Designing a nanobody against a Microbacterium DUF222 protein

The target is a DUF222 domain-containing protein from Microbacterium, possibly just one domain of it. The binding site is mostly helical, with some loop residues, and mixes hydrophobic and polar side chains.

Target sequence: MTTIDQRCADILAPATELLAATVSAGFNQTGIPSALEAARELRAVLAQGTDGISSDTYLDWHATADDMLESMIRELEQGDPVAARKILTDPRLGLHKLTIACAGMPGW

Starting binder, a 120-residue nanobody: EVQLVESGGGLVQPGGSLRLSCAASGFTISDYSMAWFRQAPGKEREFVAESPSPDSIEYGASVVGRFTMSRDDSKNTVYLQMNSLRAEDTAVYYCAAKEQSSYVPRFQYWGQGTLVTVSS

Both chains are numbered sequentially, without an antibody numbering scheme. All structures and binding outcomes here are computed predictions, with no experiment behind them.

At the start, the binder's CDR3 loop lies across target T16, L19, V23, T99, I100, A103 and W108. Framework residues F37, F47 and W110 together cover target I100, A103 and G104, while CDR2 reaches target H96. Each mutant is made from the best design so far, called the parent sequence, and compared with it.

1. K to R at position 98 replaces a CDR3 lysine that rests against target T99. Against the parent sequence, this mutant likely ties on predicted binding and is not kept. The arginine only grazes target L19 and T99, so it appears to preserve the charge while adding little.

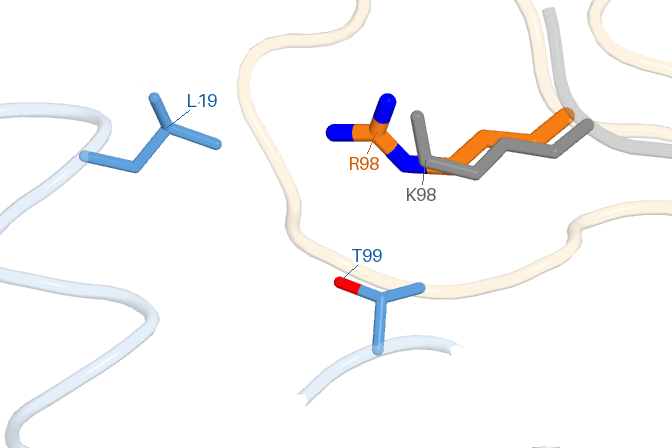
K to R at position 98 beside target L19 and T99, with the old side chain gray, the new one orange and target residues blue. In every panel, a dashed line is a polar contact in that particular model; the text goes by what most predictions agree on, which may be fewer bonds.

2. E to L at position 50 replaces a CDR2 glutamate that hydrogen-bonds to target H96 and lies against both H96 and I100. Predicted recognition of the target is intact, and the parent sequence stays. Leucine still touches H96 without the hydrogen bond, while both it and binder F107 lose target I100. Nonpolar contact may make up for the missing bond.

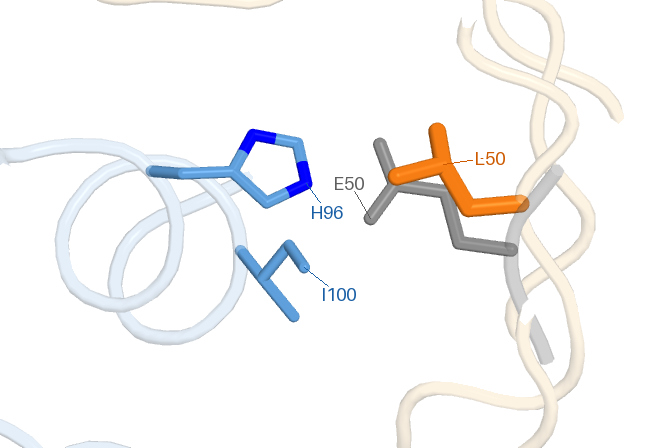
E to L at position 50, with target H96 and I100.

3. This mutant combines S to A at position 102, P to E at 105 and F to Y at 107. The serine grazes target L19. The proline contacts target T16, L19 and W108 and makes a backbone hydrogen bond to T99, and the phenylalanine covers target T99, I100 and A103. The modelled complex appears far less stable, and the mutant is dropped. No reliable binding arrangement emerges. Putting a charge and a hydroxyl against largely nonpolar surface could be costly, but the effects cannot be separated.

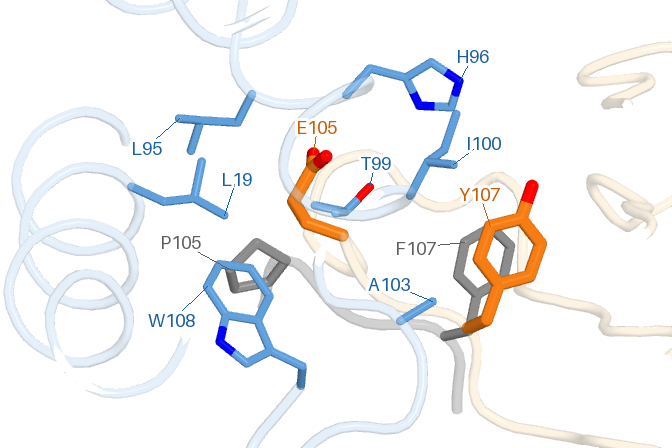
P to E at position 105 and F to Y at 107, with target residues including L19, T99, I100 and W108.

4. S to E at position 101 changes a CDR3 serine with no steady hold on the target. The replacement pushes predicted binding upward and is carried forward. Glutamate forms a salt bridge with target R85, and its extra reach and negative charge probably account for the gain.

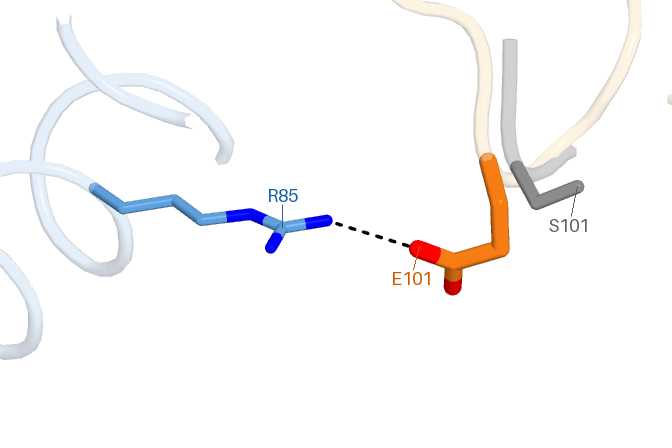
S to E at position 101, with target R85.

5. V to T at position 104 alters a CDR3 valine that brushes target T16 and L19. The mutant's predicted binding outperforms that of the parent sequence, so threonine is kept. It has much the same shape, with a hydroxyl in place of a methyl, and makes the same light contacts, which leave the gain unexplained.

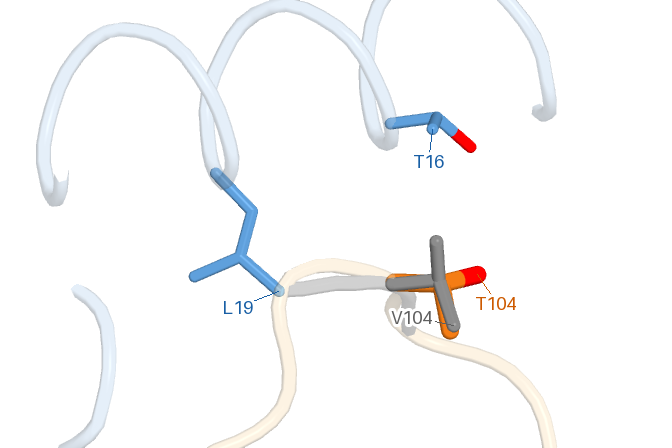
V to T at position 104, with target T16 and L19.

6. S to D at position 33 comes with S to F at 102, Y to R at 103 and T to W at 104. Binder S33, in CDR1, has no steady contact. Binder S102 and T104 skim target L19, the latter also T16, and the tyrosine rests on target A20 and V23. Against the parent sequence, this mutant likely loses heavily on predicted binding and is discarded. It cannot be placed with confidence. The two new aromatic rings may crowd the helix, though the new charges could also matter.

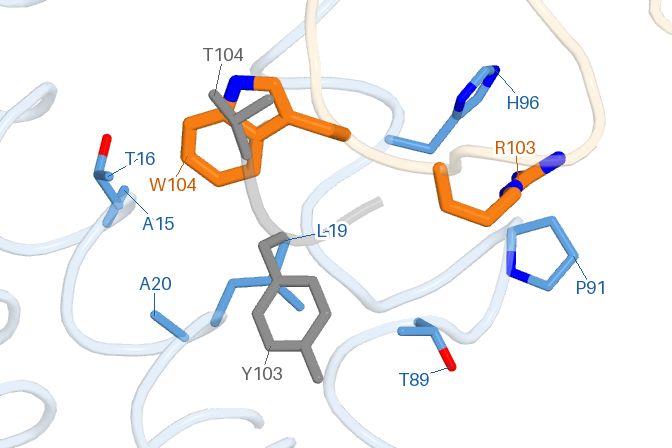
T to W at position 104 and Y to R at 103, with target residues including T16, L19 and A20.

7. F to L at position 107 replaces the CDR3 ring covering target T99, I100 and A103. Predicted recognition is poorer, so phenylalanine stays. Leucine retains only T99, a contact that binder K98 now loses. Binder E50, P52 and R106 pick up target I100, H96 and L12 respectively, without making good the loss. The broad ring probably spans this patch better than a smaller, branched side chain.

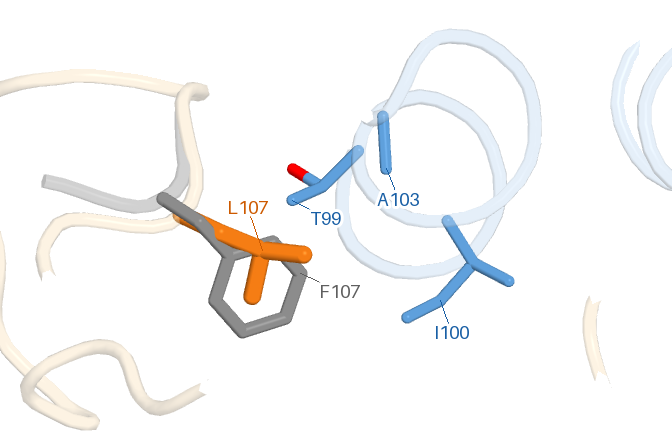
F to L at position 107, with target T99, I100 and A103.

8. Here E to Q at position 50 joins E to N at 101, P to A at 105 and F to Y at 107. The glutamates engage target H96 and R85, the proline meets target A15, T16, L19, T99 and W108, and the phenylalanine covers its patch around target I100. The modelled complex appears much less stable, and the parent sequence stands. There is no dependable placement to inspect. Positions 105 and 107 also change in mutant 3, which casts suspicion on them without isolating either.

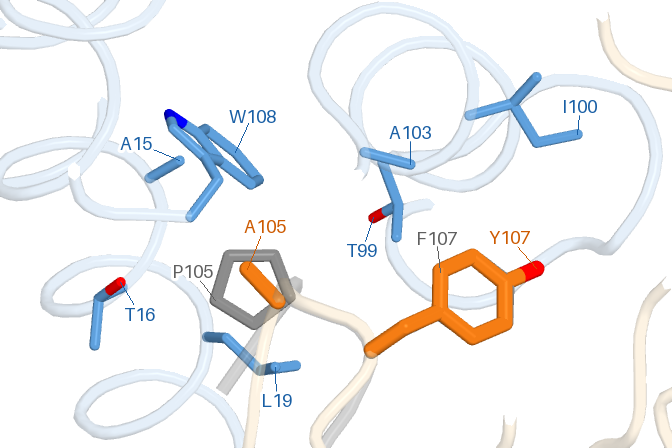
P to A at position 105 and F to Y at 107, with target residues including A15, T99, I100 and W108.

9. Four CDR3 replacements come together: Q to K at position 100, S to P at 102, Y to I at 103 and R to T at 106. The glutamine has no steady contact, the serine grazes target L19, and the tyrosine touches target A20 and V23. The arginine leans on target W108 and hydrogen-bonds to the backbone of target G107. The set pushes predicted binding upward, and all four are kept. Proline now sits against L19, isoleucine retains V23, threonine retains W108, and lysine finds no steady partner. Proline may stiffen the loop helpfully, but no single replacement can take the credit.

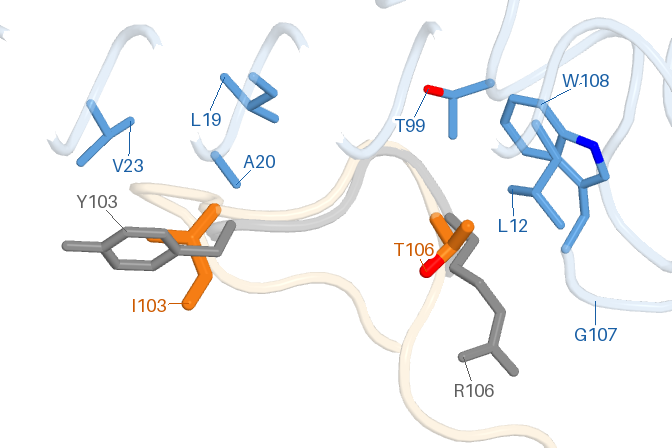
Y to I at position 103 and R to T at 106, with target residues including A20, V23, G107 and W108.

10. P to G at position 105 replaces the proline that nestles against target A15, T16 and W108 and makes a backbone hydrogen bond to target T99. Predicted binding falls far below that of the parent sequence, so proline stays. The mutant has no trustworthy bound position. Glycine lacks a side chain and frees the backbone, so both packing and loop shape may suffer.

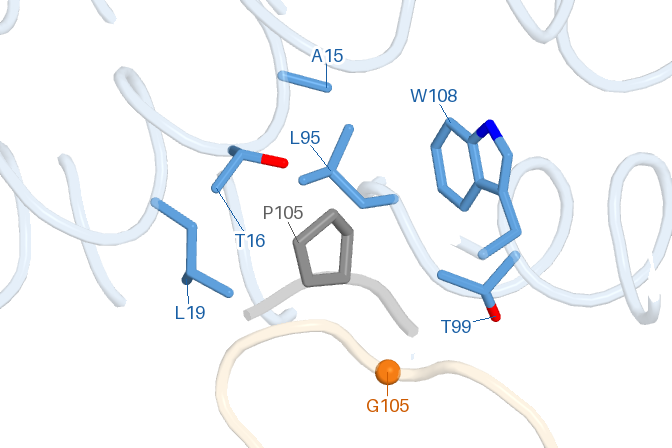
P to G at position 105, with target residues including A15, T16, T99 and W108.

11. P to V at position 54 changes a CDR2 proline that makes no lasting target contact. Against the parent sequence, it likely ties on predicted binding and is not adopted. Valine makes no lasting contact either, which suggests that this position matters little to the interface.

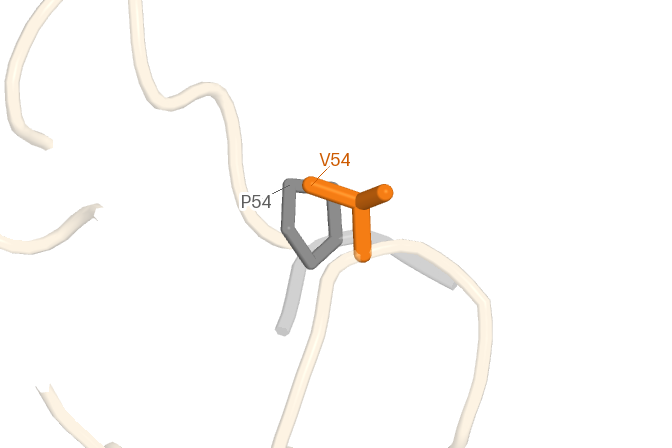
P to V at position 54, with no target residue near enough to draw.

12. K to T at position 98 shortens the side chain resting on target T99 and removes its charge. Predicted recognition is intact, and the parent sequence is unchanged. Threonine just brushes target H96. Elsewhere, binder E50 and P105 gain packing against target H96 and L19, binder P102 gains a backbone hydrogen bond to target R85, and binder I103 loses target V23. A positive charge at position 98 seems unnecessary.

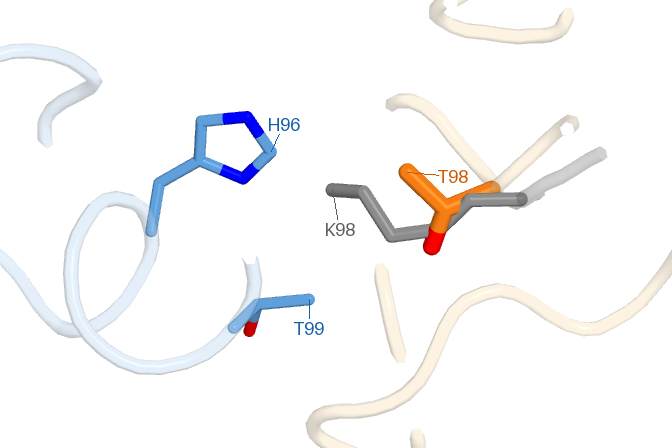
K to T at position 98, with target H96 and T99.

13. P to A at position 105 puts a methyl group where the proline meets target A15, T16 and W108, beside its backbone bond to target T99. The modelled complex appears far less stable, and alanine is rejected. No reliable arrangement is found. With glycine and alanine each failing alone, the likely requirement is proline's ring, which supplies both nonpolar surface and backbone restraint.

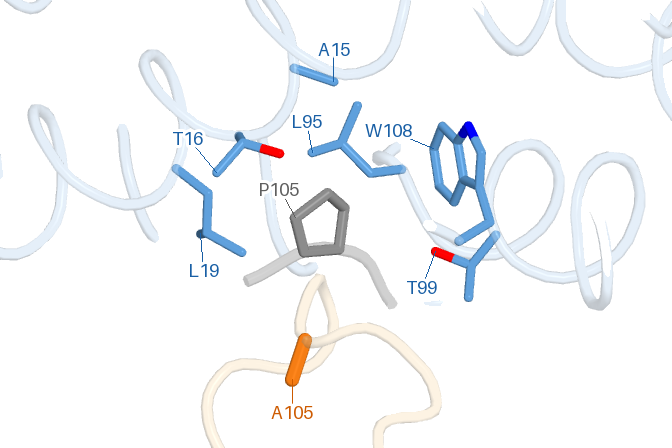
P to A at position 105, laid onto the earlier design's pose, with target residues including A15, T16, T99 and W108.

14. P to L at position 52, P to V at 54 and K to I at 98 arrive together. Neither CDR2 proline has a steady contact, and the lysine rests on target T99. The combination moves predicted binding upward and becomes the parent sequence. Leucine reaches target P91, valine stays clear, and isoleucine grazes T99. Binder E44 and E50 gain packing against target M105 and H96, and binder P102 gains a backbone hydrogen bond to target R85. Since the valine alone ties in mutant 11, leucine's new hydrophobic contact is a plausible contributor, but its effect is not isolated.

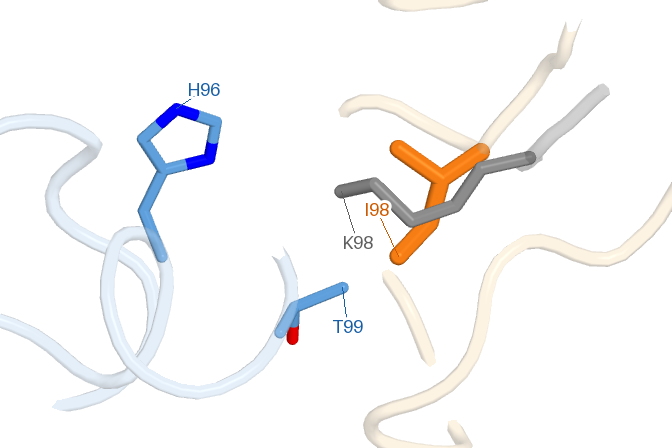
K to I at position 98, with target H96 and T99.

15. E to S at position 101 restores the original serine in place of the glutamate paired with target R85. Predicted binding parallels that of the parent sequence, which keeps its glutamate. Serine hardly reaches R85, binder P102 loses its backbone bond there, and binder P105 loses target L19. The contacts do not explain the tie. The salt bridge that seems helpful in mutant 4 may matter less after the intervening replacements.

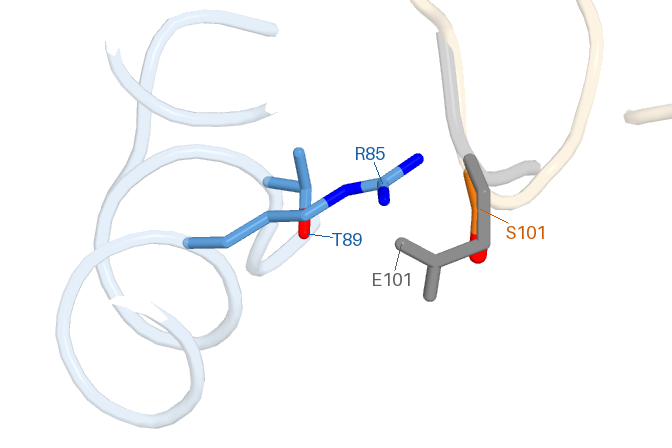
E to S at position 101, with target R85 and T89.

16. E to L at position 50 accompanies L to T at 52, P to T at 102 and I to V at 103. The glutamate bonds to target H96, the leucine touches target P91, and the proline meets target R85 and T89. The isoleucine skims target T16, L19, A20, V23 and R85. Against the parent sequence, this mutant likely loses by a wide margin on predicted binding and is dropped. Binder L50 only brushes target H96 and I100, T52 loses target P91, and T102 keeps the backbone bond but loses target T89. Binder E44, R45 and F107 also lose target M105, G104 and I100. Valine settles on target V23 and binder E58 bonds to target H96, but the scattered losses probably outweigh these gains. The replacement at 50 ties in mutant 2, so it need not be the cause.

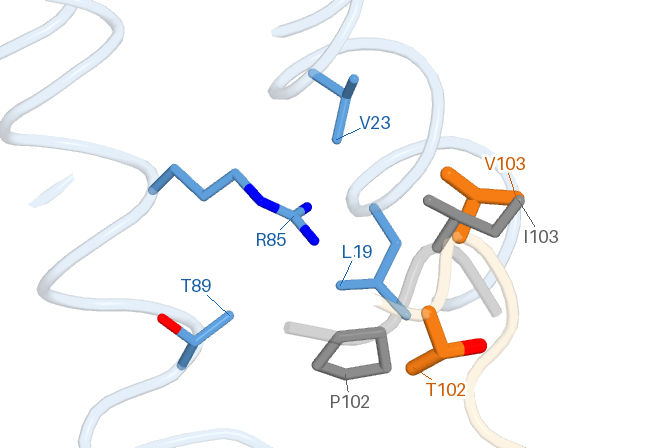
I to V at position 103 and P to T at 102, with target L19, V23, R85 and T89.

The best design is mutant 14, which has a confidently modelled interface and is predicted to bind far better than the start. It carries L52, V54, I98, K100, E101, P102, I103, T104 and T106.

Final sequence: EVQLVESGGGLVQPGGSLRLSCAASGFTISDYSMAWFRQAPGKEREFVAESLSVDSIEYGASVVGRFTMSRDDSKNTVYLQMNSLRAEDTAVYYCAAIEKEPITPTFQYWGQGTLVTVSS

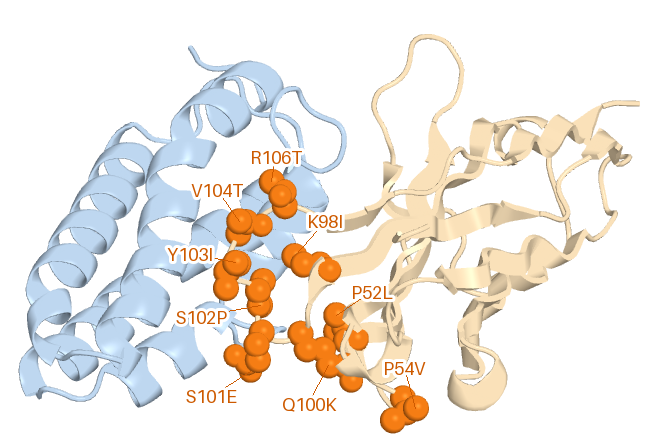
The whole final complex, with the target pale blue, the binder pale orange and side chains that differ from the start as orange spheres.

The predictions chiefly favor two CDR3 anchors: proline at 105 against target A15, T16, L19 and W108, with its backbone bond to target T99, and phenylalanine at 107 over target T99, I100 and A103. The framework aromatics F37, F47 and W110 share the second patch, though none is varied here.

Around these anchors, the favored binder has threonine at 104 and glutamates at 50 and 101 facing target H96 and R85, although each glutamate proves replaceable in one setting. Leucine at 52 meets target P91, proline at 102 meets target R85 and T89, and threonine at 106 meets target W108, with support only from combined replacements. Positions 54 and 98 tolerate the alternatives tried. The predictions argue against replacing P105 or shrinking F107 to leucine and, less conclusively, against loading positions 102 to 104 with bulky or charged side chains.